The target was BfpH from Roseobacteraceae.

Target sequence: MLSLVTAACIGQAAAAYNIDPVVIAAIMRTEGGTVGQYTENTNGTRDLGPMQINDDVWVGEVADHFFRGNERLAERELLNNGCFNVRAGAWILRRNIDLSDGDVLEGVGRYHSWTVRHKERYKGAFMRSIRSITGISRN

Starting minibinder sequence: MKIFSKEDEKESEKELKEAIKKNSDPDKAFFKLLRKFARERKKNGESEDDIIDFVFFFSRVYLRVLKKYLKNN

Modelled complex:
């Protein structure tokens, strides 16, 4: 069953993991993912849903943390449950922020990649998403 | 880096609570108000850096409002 990202999902994910809601929204905009859809990577793995959560990297940990180890259910929920996908993305982001000594922007970059070049490029895209969400970059 | 006072926090919290009351969708209320205030600050000549500082400030106030709401429910 397909469950779209609804109105309160961003706020609820933010509250659950103590993350600024605008940060979650900007990641969603940067990633551009859609509930029920995935992006296939060249290595055969998939990035699932609105937050583009990689199945190979994250399904096992998501299953252990949220679904008592049930990986099939975890993958299904990440793909088809928009609010859960956002919540799981926020959980992943919180881990990266914590690993970055509380540096939110560094954690955002690491959400995408720990490779410096990819990380820094992502931070730039993220800041463009912040500007787009707020409407201050109309020029 | 722009600094925001406790008075700024109280005013922002009041604005958010009122907007949420009028809208069944708290996230939608927050983003609409965020865009409104960001555009007003741009019109008033604030730099983009200062406006972005406001954006994160306002987002933290929204988080605080939501935590109170969720804790009580």
């Amino acid at each position: 069953m397909l469950s779209l990202v609804t109105a309160a999902c961003i706020g609820q994910a933010a509250a659950a993991y103590n993350i600024d809601p605008v940060v979650i929204a900007a990641i969603m905009r940067t990633e551009g993912g859609t509930v029920g859809q995935y992006t296939e990577n060249t290595n055969g793995t998939r990035d699932l849903g609105p937050m583009q959560i990689n199945d190979d990297v994250w399904v096992g940990e998501v299953a252990d943390h949220f679904f008592r180890g049930n990986e099939r259910l975890a993958e299904r929920e990440l793909l088809n449950n928009g609010c859960f996908n956002v919540r799981a993305g926020a959980w992943i982001l919180r881990r990266n922020i914590d690993l970055s000594d509380g540096d939110v922007l560094e954690g955002v970059g690491r959400y995408h990649s720990w490779t410096v070049r990819h990380k820094e490029r992502y931070k730039g895209a993220f800041m463009r998403s912040i500007r787009s969400i707020t409407g201050i970059s109309r020029n | 880096m722009k600094i925001f006072s406790k008075e700024d926090e109280k005013e922002s919290e009041k604005e958010l609570k009122e907007a949420i009351k009028k809208n069944s969708d708290p996230d939608k209320a927050f983003f609409k108000l965020l865009r409104k205030f960001a555009r007003e600050r741009k019109k008033n000549g604030e730099s983009e850096d200062d406006i972005i500082d406001f954006v994160f400030f306002f987002s933290r106030v929204y988080l605080r409002v939501l935590k109170k709401y969720l804790k009580n429910n």

All structures and changes in binding described here were computed rather than measured.

## Step 1: Y62L

Binder Y62, in helix 3, rested against target P21. Y62L was predicted to weaken binding greatly and was discarded. Leucine still reached P21, so the contacts alone did not explain the loss, although an aromatic face probably covers a proline ring better than a branched side chain does.

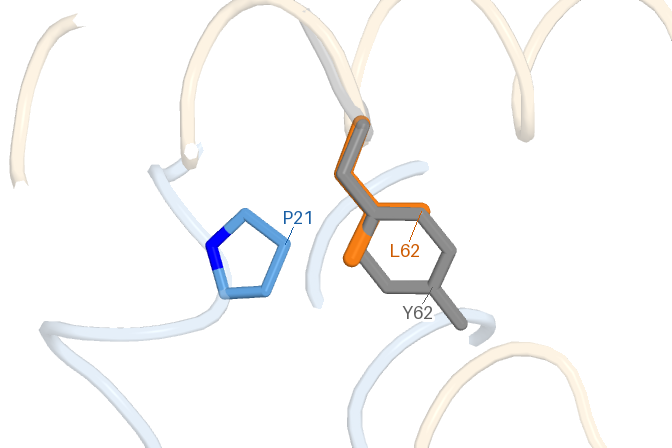
Y62L beside target P21, with the old side chain in gray, the new one in orange and the target in blue. These views use one predicted model apiece and draw its polar contacts as dashes; only those that persist from model to model count as bonds in the text.

## Step 2: R35Q/L63Q

In helix 2, binder R35 hydrogen-bonded to the backbone of target S132 and I133; in helix 3, L63 touched target A14, A15 and N18. The pair was computed to be unfavorable and was dropped. Q35 kept only the bond to I133, while Q63 hydrogen-bonded to N18. Either the shorter reach at position 35 or a polar amide against the two alanines could have been responsible.

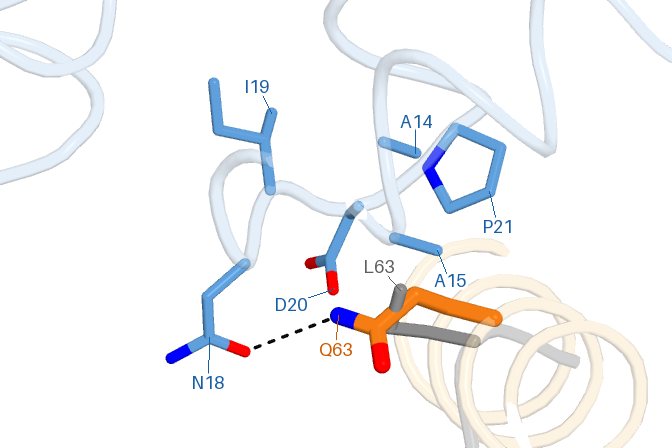
L63Q with target A14, A15 and N18 through P21.

## Step 3: D27E/R60Q

Binder D27, in helix 2, hydrogen-bonded to the backbone of target I10 and G11, and R60, in helix 3, grazed target D20. Introducing D27E/R60Q lowered predicted affinity, so the parent sequence was retained. Q60 gained a hydrogen bond to D20, but E27 touched only target A7. The longer glutamate may have fitted poorly against the target helix.

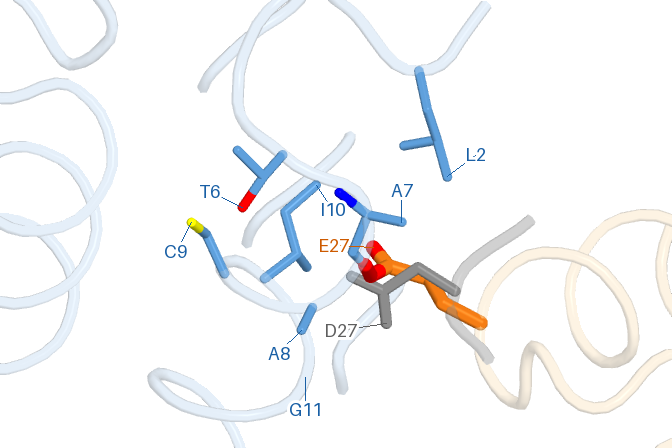
D27E with target L2 and T6 through G11.

## Step 4: L70F

Binder L70, late in helix 3, made marginal contact with target A15. Modelled binding after L70F was essentially unchanged, and leucine stayed. The ring reached target G11, Q12 and A15, which suggested that extra packing at this edge was worth little.

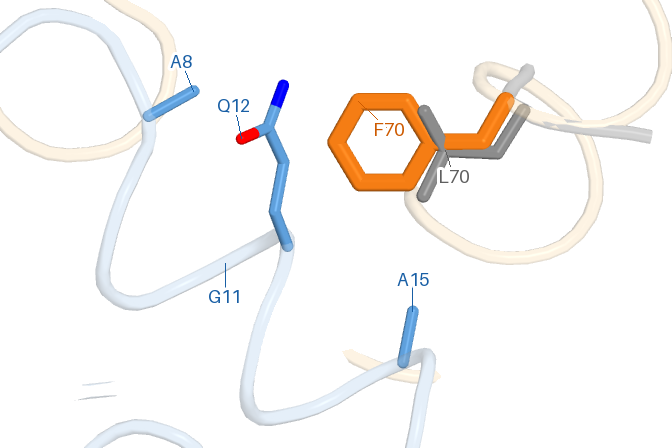
L70F with target A8, G11, Q12 and A15.

## Step 5: I52K

Binder I52, in helix 3, lay against target M127 and R131. The binder with I52K was predicted to fall far short of the parent sequence and was set aside. It could not be placed reliably on the target. Lysine probably disrupted nonpolar packing while bringing a positive charge close to R131.

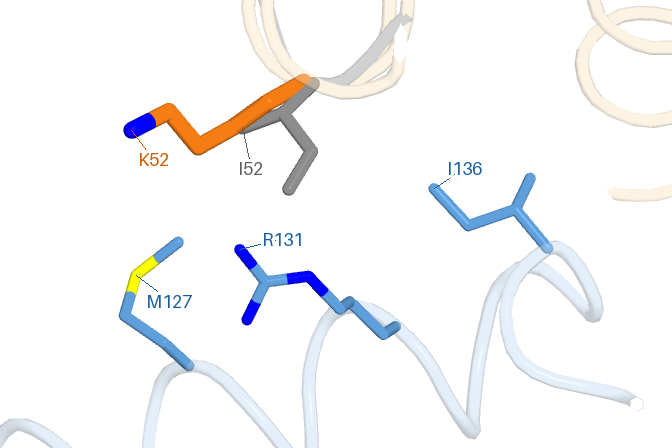
I52K overlaid on the parent pose, with target M127, R131 and I136.

## Step 6: D27L/L63N

Binder D27 bonded to the target backbone at I10 and G11, while binder L63 covered target A14, A15 and N18. The expected effect of D27L/L63N was much weaker binding, and neither mutation was kept. L27 touched target A7, I10 and P21 without hydrogen bonds, and N63 traded its packing for a bond to the backbone of target I19. As in step 2, losing a nonpolar side chain at position 63 was a plausible but unisolated cause.

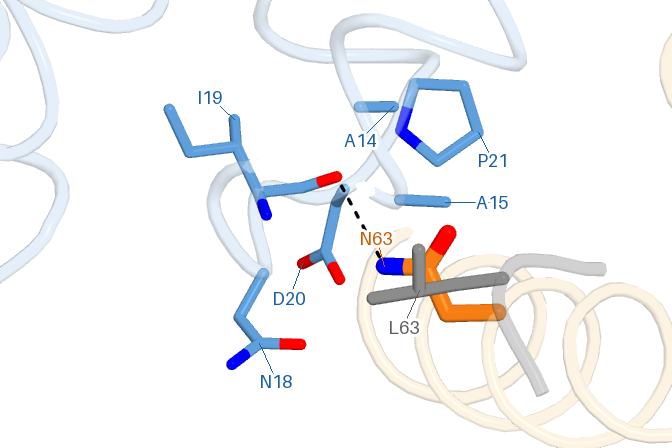
L63N with target A14, A15 and N18 through P21.

## Step 7: F31L/K42E

In helix 2, binder F31 contacted target A25 and I133, and K42 hydrogen-bonded to the backbone of target I136. The pair had no appreciable predicted effect and was not adopted. L31 only skimmed the former partners of the ring, whereas E42 stayed against I136 and hydrogen-bonded to target S137. A loss and a gain may have cancelled.

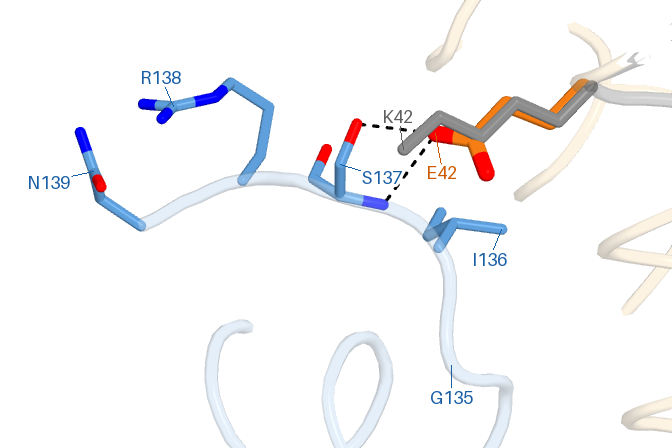
K42E with target G135 through N139.

## Step 8: D25E/A38V

Binder D25, in the loop before helix 2, scarcely reached target A8, and A38, within that helix, only brushed target T134 and I136. Introducing D25E/A38V raised predicted affinity, and this variant became the parent sequence. V38 settled against T134 and I136, E25 met target A7, and binder D27 gained bonds to the backbone of target A7 and A8. Both larger side chains probably closed gaps, but their contributions were not separated.

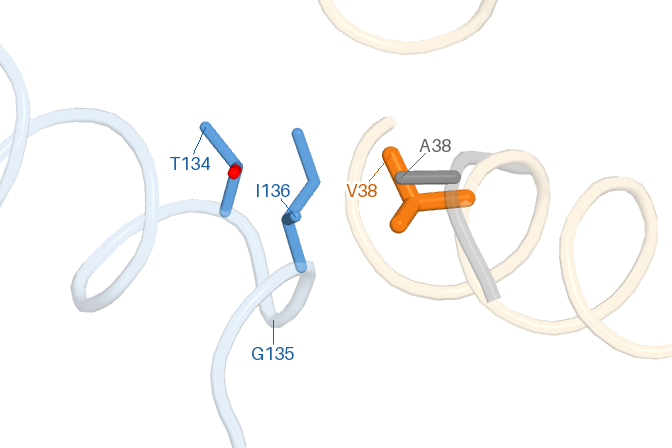
A38V with target T134, G135 and I136.

## Step 9: S59A/L70S

In helix 3, binder S59 hydrogen-bonded to the backbone of target V22, and L70 lay just within reach of target A15. Computed binding after S59A/L70S was reduced, and the pair was rejected. A59 touched target D20 and V22 but lacked the bond, and S70 made no stable contact. Removal of the hydroxyl at position 59 was a likely cost, though L70S may have contributed.

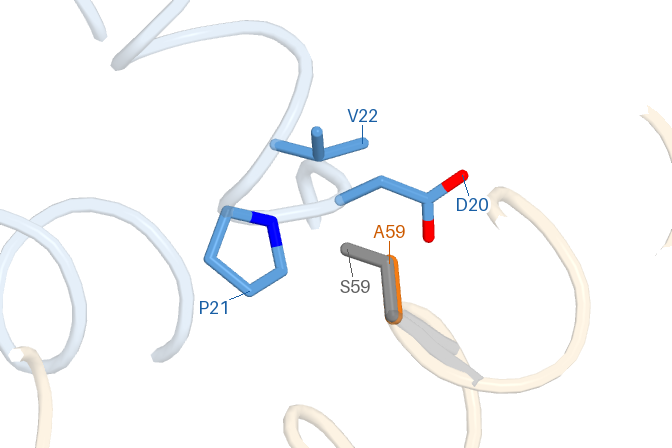
S59A with target D20, P21 and V22.

## Step 10: L16Q

Binder L16, in helix 1, had no persistent contact with the target. The binder with L16Q was predicted to underperform the parent sequence by a wide margin, so leucine was retained. Q16 also stayed off the interface, yet binder P26 and D27 lost contacts around target A7 and A8. L16 may support the helical fold that positions them.

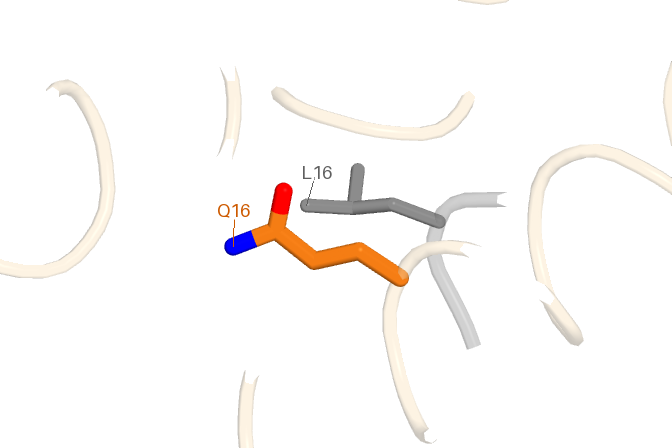
L16Q, with no target residue near enough to be drawn.

## Step 11: R35W/R39F

In helix 2, binder R35 bonded to the backbone of target I133 and leaned on T134, while binder R39 sat near the like-charged target R138. R35W/R39F sharply weakened modelled binding and was discarded. No dependable bound structure emerged. Any relief of charge repulsion was perhaps outweighed by aromatic bulk or by removal of R35.

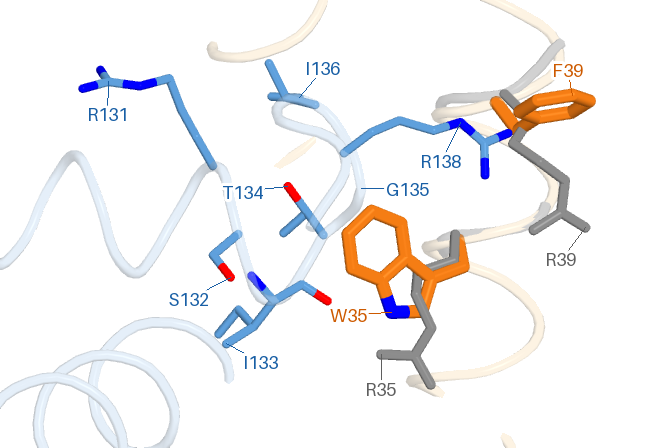
R35W/R39F overlaid on the parent pose, with target R131 through I136 and R138.

## Step 12: D27T

Binder D27 now hydrogen-bonded along the target backbone from A7 to G11. D27T was predicted to be favorable and entered the parent sequence. T27 lay against target A7 and G11 without those bonds, and binder F31 shifted from target I133 to P21. Threonine may be less costly than a charged aspartate to withdraw from water, while fitting more easily than the larger glutamate or leucine.

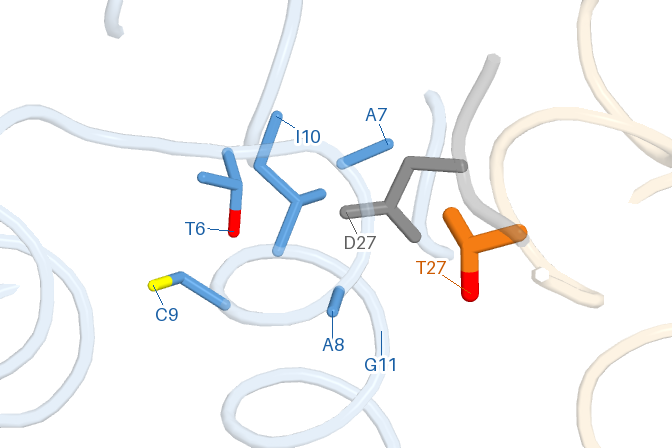
D27T with target T6 through G11.

## Step 13: R35D/V55L

Binder R35 engaged target I133 and T134, and V55, in helix 3, sat against target V22 and T134. Introducing R35D/V55L greatly lowered expected affinity, and the parent sequence stood. The binding geometry was uncertain. Aspartate cannot donate a hydrogen bond to a backbone carbonyl as arginine can, and leucine may have crowded its site; either could account for the result.

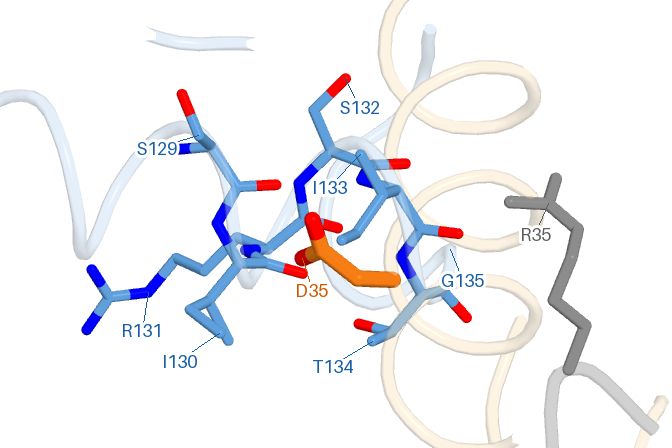
R35D overlaid on the parent pose, with target S129 through G135.

## Step 14: S12A

Binder S12, in helix 1, had no regular partner on the target. Predicted binding after S12A was about the same, and the mutation was not carried forward. Alanine made no lasting contact either, and its greater helix propensity apparently added little.

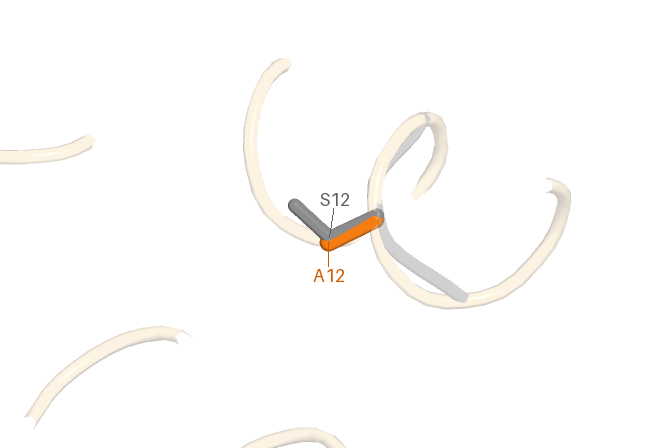
S12A, with no target residue close enough to show.

## Step 15: N23T/I51T

Binder loop residue N23 lay off the interface, and I51, in helix 3, touched target I136. The binder with N23T/I51T roughly matched the parent sequence in predicted binding and did not replace it. T23 remained unengaged and T51 still touched I136, although binder E25 and K42 lost some packing. Threonine's branched shape probably substituted adequately for isoleucine.

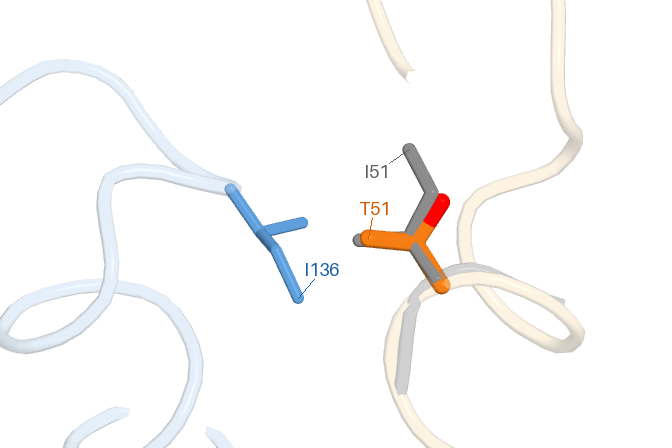
I51T with target I136.

## Step 16: E25G/K28L

Binder E25 rested on target A8, and K28, in helix 2, grazed target A7. The computed effect of E25G/K28L was to weaken binding, and both were dropped. G25 lost the contact, while L28 remained as marginal as the lysine. Lost packing or a more flexible loop was the likelier cause, though E25G was not examined alone.

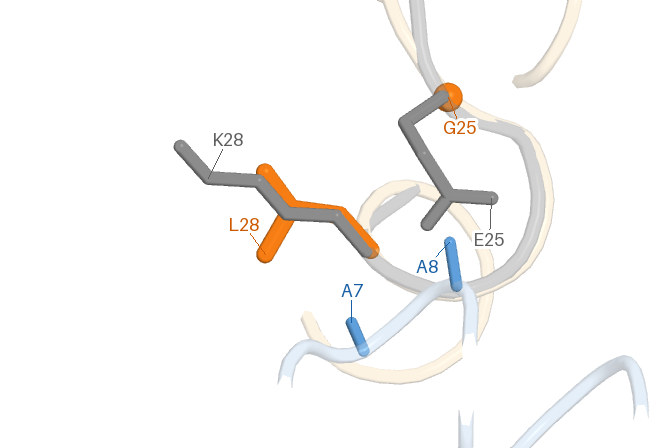
E25G/K28L with target A7 and A8.

## Step 17: L66F/K67M

In helix 3, binder L66 touched target G11, and K67 hydrogen-bonded to target N18. The pair was predicted to be about neutral and was not kept. Both new residues retained those partners and also reached target A15, but the hydrogen bond disappeared. Added nonpolar contact may have just offset it.

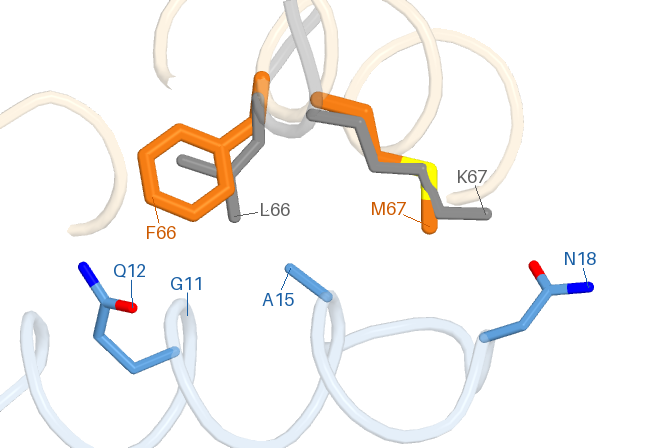
L66F/K67M with target G11, Q12, A15 and N18.

## Step 18: R35I/S59L

Binder R35 and S59 hydrogen-bonded to the backbone of target I133 and V22, respectively. Introducing R35I/S59L lowered predicted affinity steeply, and the variant was rejected. The complex could not be modelled with confidence. Neither new side chain can form hydrogen bonds, and leucine may also have been too large for the serine's site.

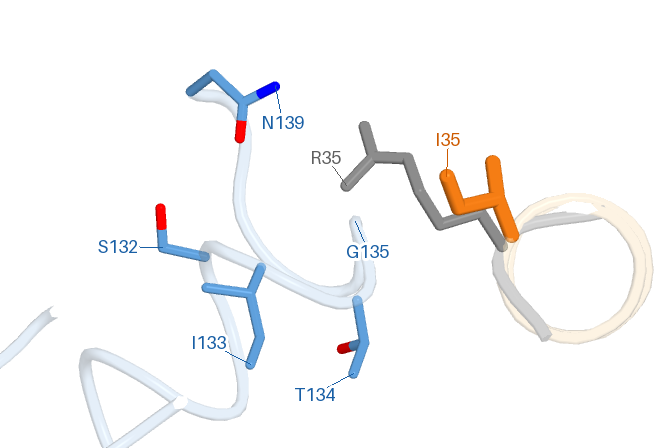
R35I overlaid on the parent pose, with target S132 through G135 and N139.

## Step 19: R35V/V38M

Binder R35 contacted target I133 and T134, and binder V38, one turn along, lay against target T134 and I136. Modelled binding after R35V/V38M was reduced, leaving the parent sequence in place. V35 made no stable contact, M38 touched only T134, and binder K42 lost its bond to target G135 and its packing against I136. Valine was probably too short, and methionine may have disturbed its neighbors.

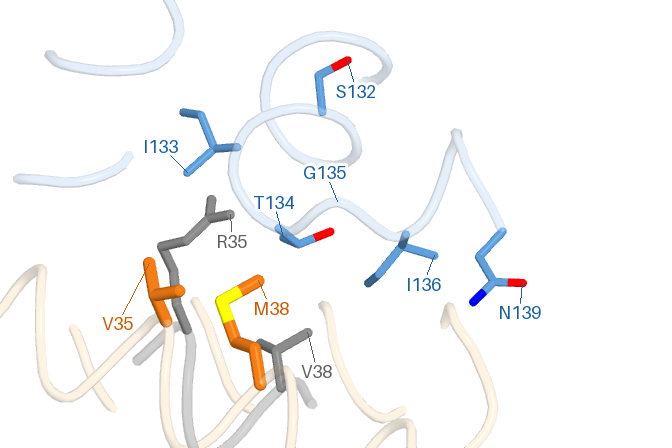
R35V/V38M with target S132 through I136 and N139.

## Final design and target preferences

The best design was that of step 12, carrying D25E/D27T/A38V. Its interface was modelled with confidence, and its predicted binding was far better than that of the starting design.

Final sequence: MKIFSKEDEKESEKELKEAIKKNSEPTKAFFKLLRKFVRERKKNGESEDDIIDFVFFFSRVYLRVLKKYLKNN

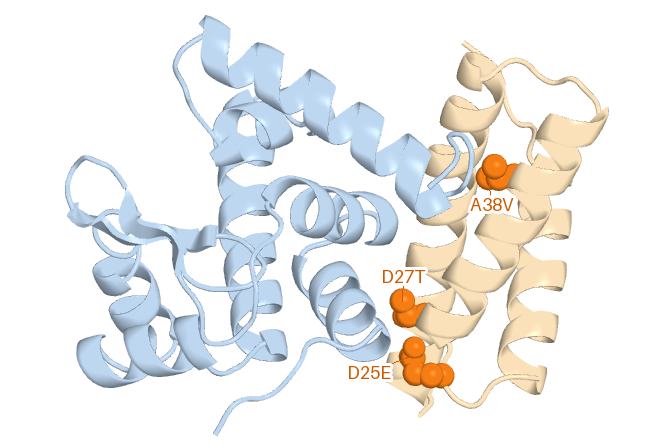
The final complex, with the target in pale blue, the binder in pale orange and side chains that differ from the start as orange spheres.

The predictions favored a largely nonpolar face on binder helices 2 and 3. Binder F30, F31, V55, F56 and Y62 surrounded target P21 and V22, with tyrosine strongly preferred to leucine at position 62. Nonpolar side chains also appeared suited to binder position 52, against target M127 and R131, and position 63, against target A14, N18 and I19. Compact residues fitted the close approaches: threonine at binder position 27 and, on paired evidence only, valine at 38, alongside glutamate in the loop at 25.

Polar contacts framed this face. Binder R35 and S59 bonded to the target backbone, and binder E48 and R60 formed salt bridges with target R131 and D20. Every variant lacking R35 or S59 had weaker predicted binding, although each carried a second mutation, suggesting a need for a long hydrogen-bond donor at 35 and a small hydroxyl side chain at 59.

The predictions disfavored lysine at binder position 52 and glutamine at 16, even though the latter lay outside the interface. Less certainly, they disfavored polar residues at 63 and glycine at 25. Larger nonpolar side chains at 66 and 70 added contacts without a predicted gain.